Interviewer: The starting design is a 67-residue minibinder against an abasic site processing protein from Cytophagales.

Target: MCYYVKAQATMQQLQDRFQADPLETDGYEPQEKVNGFAMPYLPVITQEDPGRIQLFRWGLIPGWAKPDKAPELARMTLNAKSETLYEKPSFKGSVQQRCLVLVSGFYEWRHQGSTKIPYFIHLPDTPLFALGGLYSHWKNEQTGTEIPTFTIITTPANELMEYIHNTKKRMPFVLNPALEKDWIRPDLKRNEMNQFMQPLEQQLMASEVIGA

Starting design: FREIRRMMRRLIRLSRRIERTGDHSERNMDEVLDRFGRLHRAVVAAGDAELQSELDDVAREAQELYQ

Backbone model:
């Protein structure tokens, strides 16, 4: 499960790295540790507009959600499991709305008895990278307000993340940098999506214990 | 804060029961959302960092039903 990310790059650094132009990103501030349960806005690149970096809210709200249920549903949709997202009511309508979530790393905890050991995970050769996600533009039918929302896809853990995330043995879908544009191409079929949604090779990743 | 923690325990038990029985009916899933909403509002009103951390743990448990 991925609920905490590092989003510490400036918008200029994101623009340079991903070769995409910011759109309505004035509210973006770099943060060392972003809590997904606060449903923050993060920089994404979408399938529908791949030349732009936009701010989307973490916590996917499917188009069918009613306004009275949407806030709490969003807190339940921070992640989507690659194995089941095609069948889940919250995600099945968004499988053709893929995005890149632009991060500097992510956090996970190793459990030892009652103790939780925090780890920071990153790609040493790729300081700014993408997590694979899905997005949904949700419209509040009562107010007319539209909220751009996303979820982060998770996969089974690789060996490194099995050690770190020992309770659930899951990791975010970290895209190989060479495959980032291909993930958000409009013509990707389900079996091709499944080939992308694999744990990244642990050799591309590094981890460190951080202070509690 | 006793009442808030009681709400947390009850929600975790409900979530685990739904997962164990496989009964993902609309009624059960709506009940989880309704209870979480009430719990979230109570934790926000309390303004306590420890309760917020505990709420995150409850959300992790409940999210298994939706992922």

How does it sit?

Designer: Every structure and effect here is computed, with no binding measured. The binder's second and third helices face the target. Its L33, F36, A62 and Y66 cover a helical patch formed by target E72, L73, R75 and M76, while its D56 and A59 rest against target F37. Binder D34, D57 and E64 form salt bridges with target K69, K116 and K81, respectively.

Interviewer: What does F36E do, in the binder's second helix?

Designer: This mutant is predicted to bind more weakly, so the start remains the parent sequence. Glutamate still touches target R75 and M76 and adds a salt bridge to R75. However, binder H40 loses its hydrogen bond to that arginine, and binder L33 leaves target L73. The charge pair apparently cannot replace an aromatic ring.

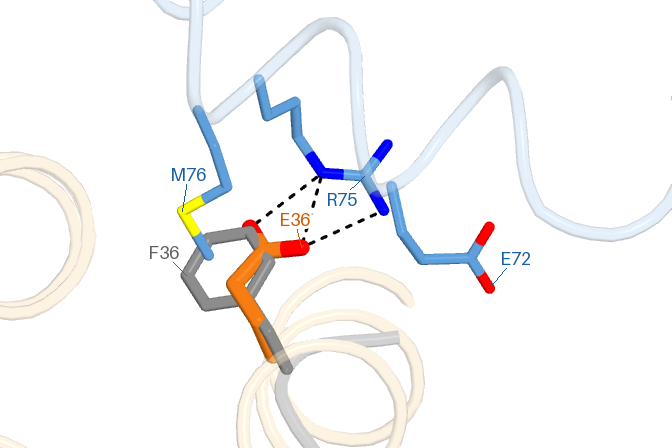
F36E beside target E72, R75 and M76, with the old side chain gray, the new one orange and target residues blue. Throughout, dashed lines are the polar contacts of just the one model drawn; only those that persist from model to model count as bonds in the text.

Interviewer: And Q63A, in the third helix?

Designer: Predicted affinity is much higher, and the swap is kept. Glutamine hydrogen-bonds to target Y3 and the backbone of R75, whereas alanine simply rests on M76. Some contacts elsewhere go, including binder D57's salt bridge, but binder D56 gains a hydrogen bond to target N35, R60 reaches target F37, and Q67 pairs backbone to backbone with target K81. The smaller residue may let the helix settle better.

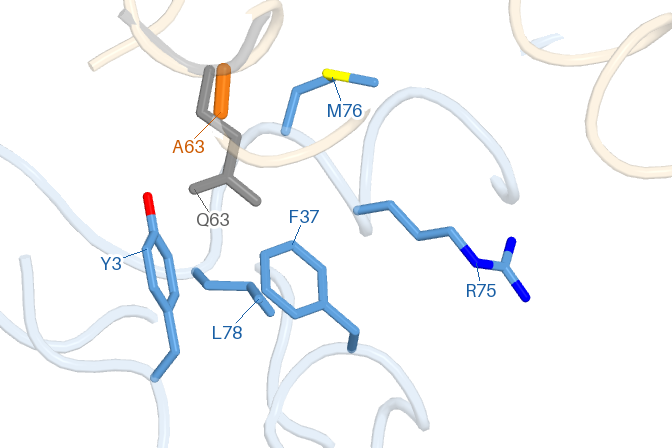
Q63A with target Y3, F37, R75, M76 and L78.

Interviewer: What about A62Q, next door?

Designer: It is predicted to be severely damaging, so alanine stays. Both residues touch target M76, and binder Q67 even gains a backbone hydrogen bond to target T84, so the contacts don't explain the drop. Perhaps a longer, polar side chain fits poorly against methionine.

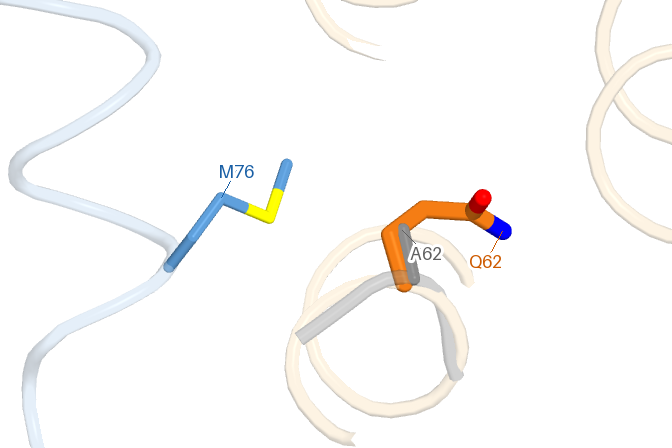
A62Q beside target M76.

Interviewer: Suppose D56Q and L65P come together in that helix?

Designer: The pair is expected to reduce affinity sharply and is dropped. Binder position 56 stays against target F37 but moves its hydrogen bond from target N35 to Y4. Position 65, which only grazes target K88 as leucine, gains a backbone hydrogen bond to it. Proline tends to disrupt helices, making it a suspect, though neither swap is isolated.

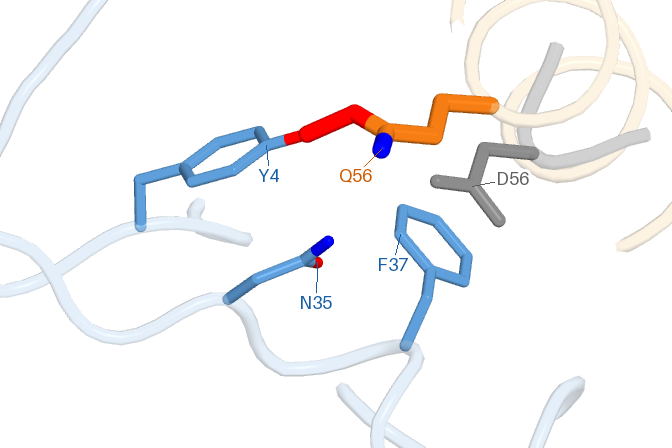
D56Q with target Y4, N35 and F37.

Interviewer: How does Q67E fare, at the binder's tip?

Designer: Predicted affinity is essentially unchanged, and the parent sequence stands. Glutamate keeps the hydrogen bond to target Y3, the contact with N79 and the backbone pairing with K81, and also touches M1. Its similar shape seems to do the same job.

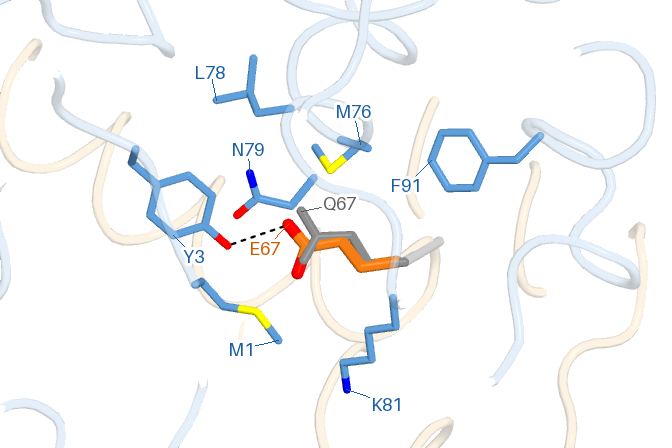
Q67E among target M1, Y3, M76, L78, N79, K81 and F91.

Interviewer: And D56K with A62L?

Designer: That combination is computed to be unfavorable and is left behind. Lysine still lies against target F37 but lacks aspartate's hydrogen bond to N35. Leucine touches target M76, as alanine does. The missing bond, the extra bulk or both could be responsible.

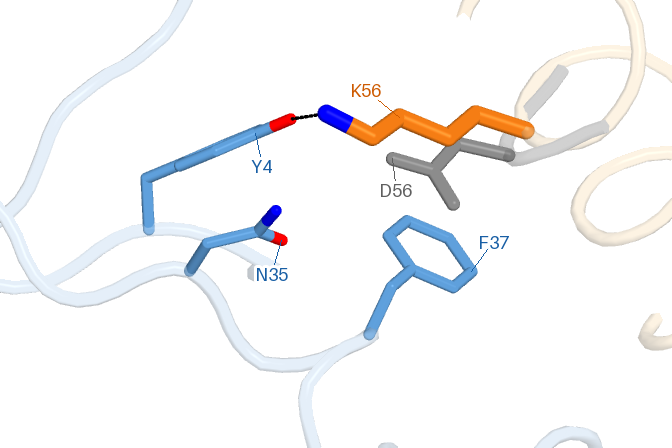
D56K with target Y4, N35 and F37.

Interviewer: What happens with Q67I?

Designer: It is predicted to be tolerated, without a gain, so glutamine stays. Isoleucine gives up the hydrogen bonds to target Y3 and K81 and instead nestles against M1, N79, K81 and F91. Added packing may offset the lost polar contacts.

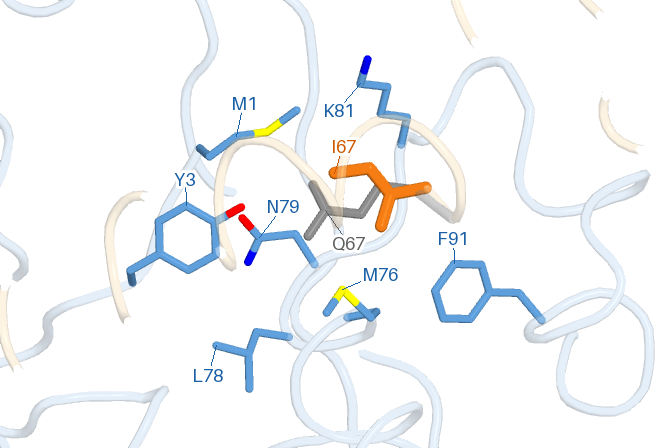
Q67I among target M1, Y3, M76, L78, N79, K81 and F91.

Interviewer: What about Y66K, at the end of the third helix?

Designer: Predicted affinity is far lower, and the swap is rejected. Tyrosine covers target L73 and M76. With lysine, the binder cannot be placed reliably, so there are no new contacts to interpret. A flexible, charged side chain is probably a poor partner for those hydrophobic residues.

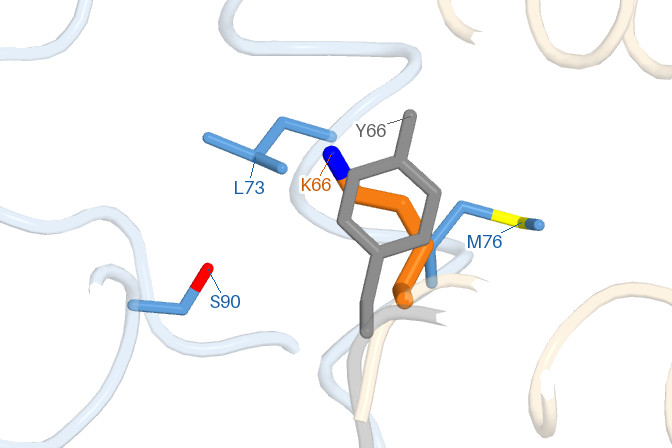
Y66K with target L73, M76 and S90.

Interviewer: And F36Y together with Y66F?

Designer: This mutant is predicted to bind more tightly and becomes the parent sequence. The rings keep their partners: binder position 36 lies on target E72, R75 and M76, and position 66 on target L73 and M76. A hydroxyl may suit the charged surroundings of the former better than the oily surroundings of the latter, but neither swap can be credited alone.

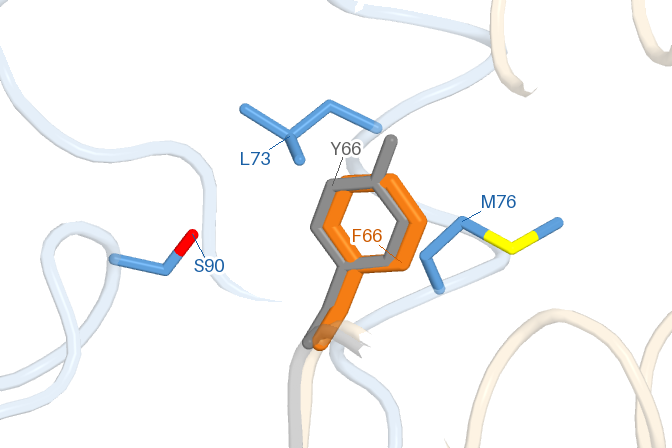
Y66F with target L73, M76 and S90.

Interviewer: From there, what does F66I do?

Designer: It is computed to be strongly unfavorable, so phenylalanine stays. Isoleucine leaves target L73 and M76 and only brushes K88. Binder E64 also loses its salt bridge to target K81, H40 its packing against target R75, and Q67 its hydrogen bond to target Y3. Hydrophobicity alone seems insufficient without the ring's reach and flat face.

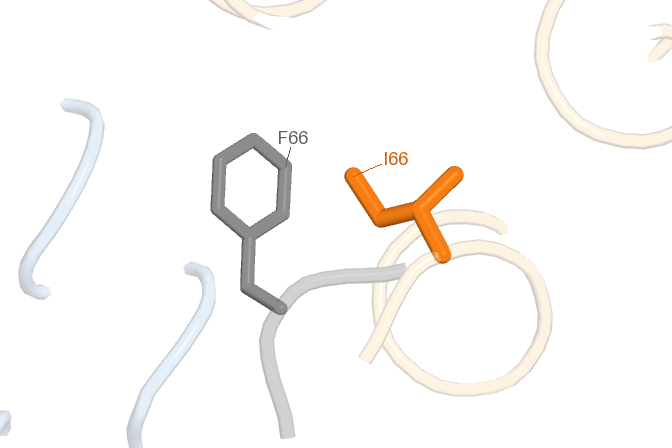
F66I, with the old binder laid onto the new pose and no target residue close enough to draw.

Interviewer: How does Q67E behave in this parent sequence?

Designer: Predicted affinity again holds about level, and the swap is not adopted. The hydrogen bonds to target Y3 and K81 persist, while packing shifts from M1 to K81. Binder D57 regains its salt bridge to target K116, without evident benefit.

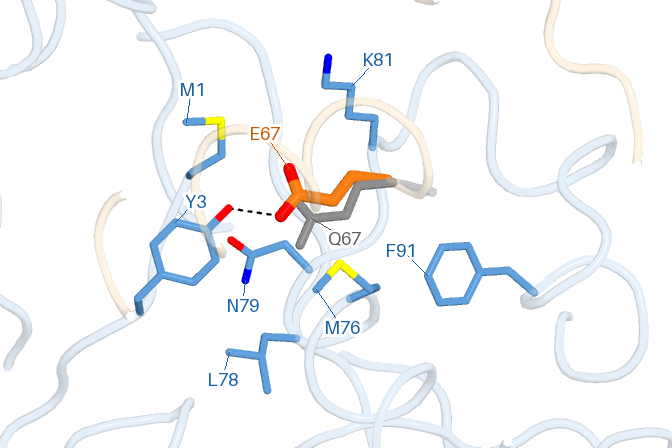
Q67E among target M1, Y3, M76, L78, N79, K81 and F91.

Interviewer: And R41L, in the second helix, with Q67R?

Designer: The mutant is predicted to bind much more weakly, and neither swap is kept. Binder R41 forms a salt bridge with target E72, whereas leucine finds no lasting partner. Arginine at 67 retains the hydrogen bond to target Y3 but loses the backbone pairing with K81, and brings positive charge near that lysine. Either swap could contribute.

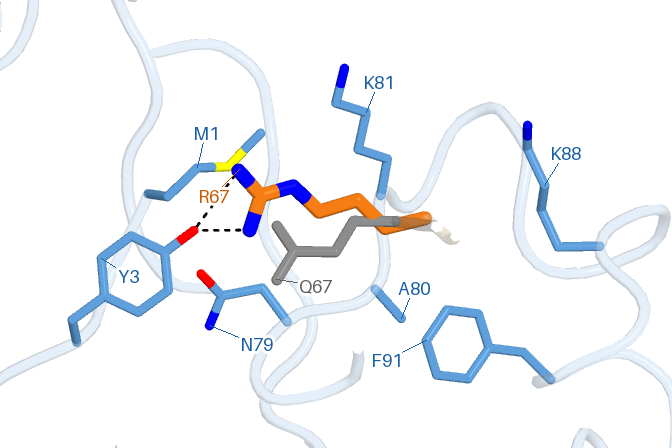
Q67R among target M1, Y3, N79, A80, K81, K88 and F91.

Interviewer: What about E50Q, in the third helix?

Designer: It is computed to be neutral, leaving the parent sequence as it is. Neither side chain consistently touches the target, which is probably why removing the charge matters little.

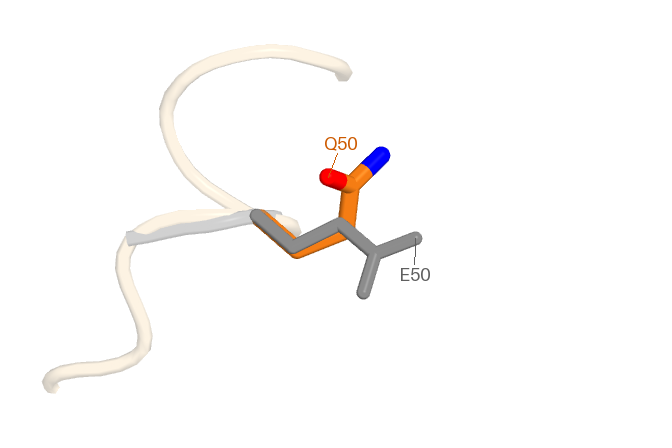
E50Q, with no target residue near enough to draw.

Interviewer: And L33Q, in the second helix?

Designer: That swap is expected to reduce affinity greatly, so leucine remains. Leucine spans target E72 and L73, while glutamine holds only L73, and binder Y36 loses touch with target E72 too. A polar amide appears to loosen the packing on this patch.

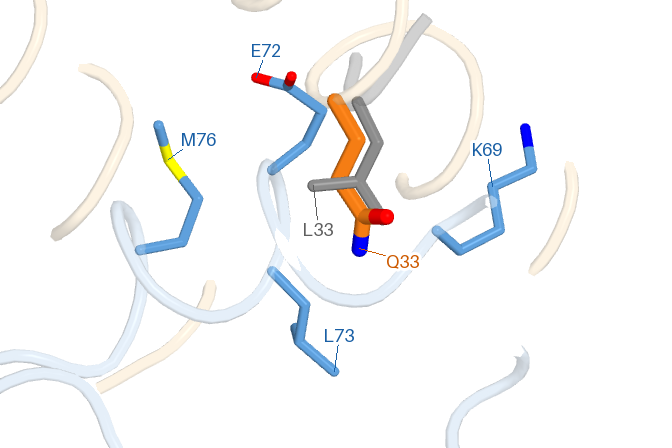
L33Q with target K69, E72, L73 and M76.

Interviewer: What does R60K do, in the third helix?

Designer: It is predicted to be advantageous and is carried forward. Both side chains lie against target Y3 and F37, but arginine also puts its positive charge close to target K116. Lysine, though also positive, avoids that close approach, which suggests less repulsion.

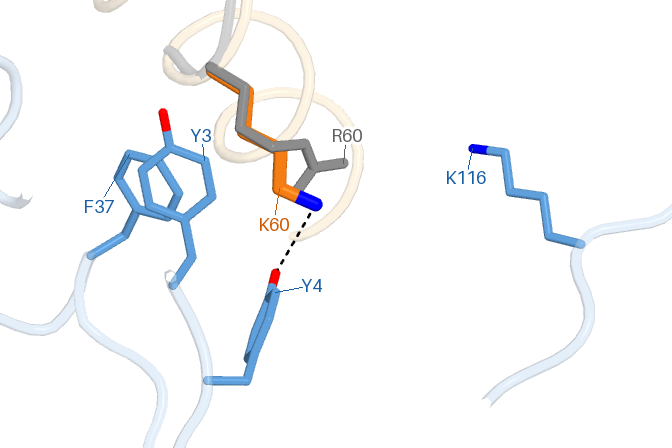
R60K with target Y3, Y4, F37 and K116.

Interviewer: Which design comes out best overall?

Designer: The one carrying F36Y, R60K, Q63A and Y66F, whose predicted affinity is far higher than the start's and whose interface is modelled with confidence.

Final design: FREIRRMMRRLIRLSRRIERTGDHSERNMDEVLDRYGRLHRAVVAAGDAELQSELDDVAKEAAELFQ

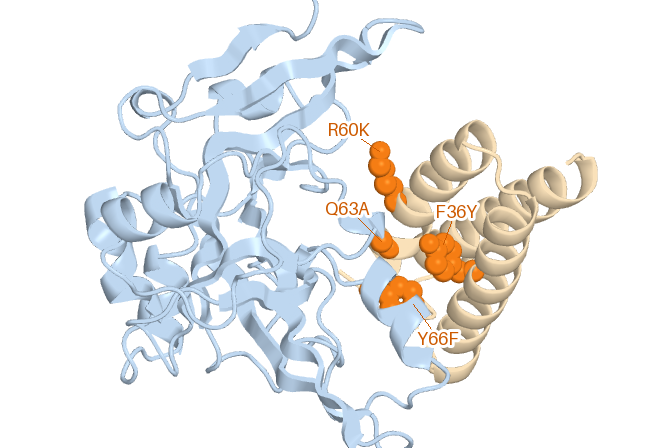
The final complex, with the target pale blue, the binder pale orange and side chains that differ from the start as orange spheres.

Interviewer: So what does this target want from a binder?

Designer: The predictions favor snug, mostly hydrophobic cover over target L73 and M76: leucine at binder position 33, aromatic rings at 36 and 66, best as tyrosine and phenylalanine together, and small alanines at 62 and 63. Around that core, they favor lysine over arginine at 60. They also support keeping binder D56 by target N35 and binder R41 by target E72, though that evidence comes from paired swaps. Binder position 67 accepts glutamine, glutamate or isoleucine.

They argue against charged or amide side chains in the core, even ones that add a salt bridge or hydrogen bond, against losing the ring at 66 and, less certainly, against proline within the third helix.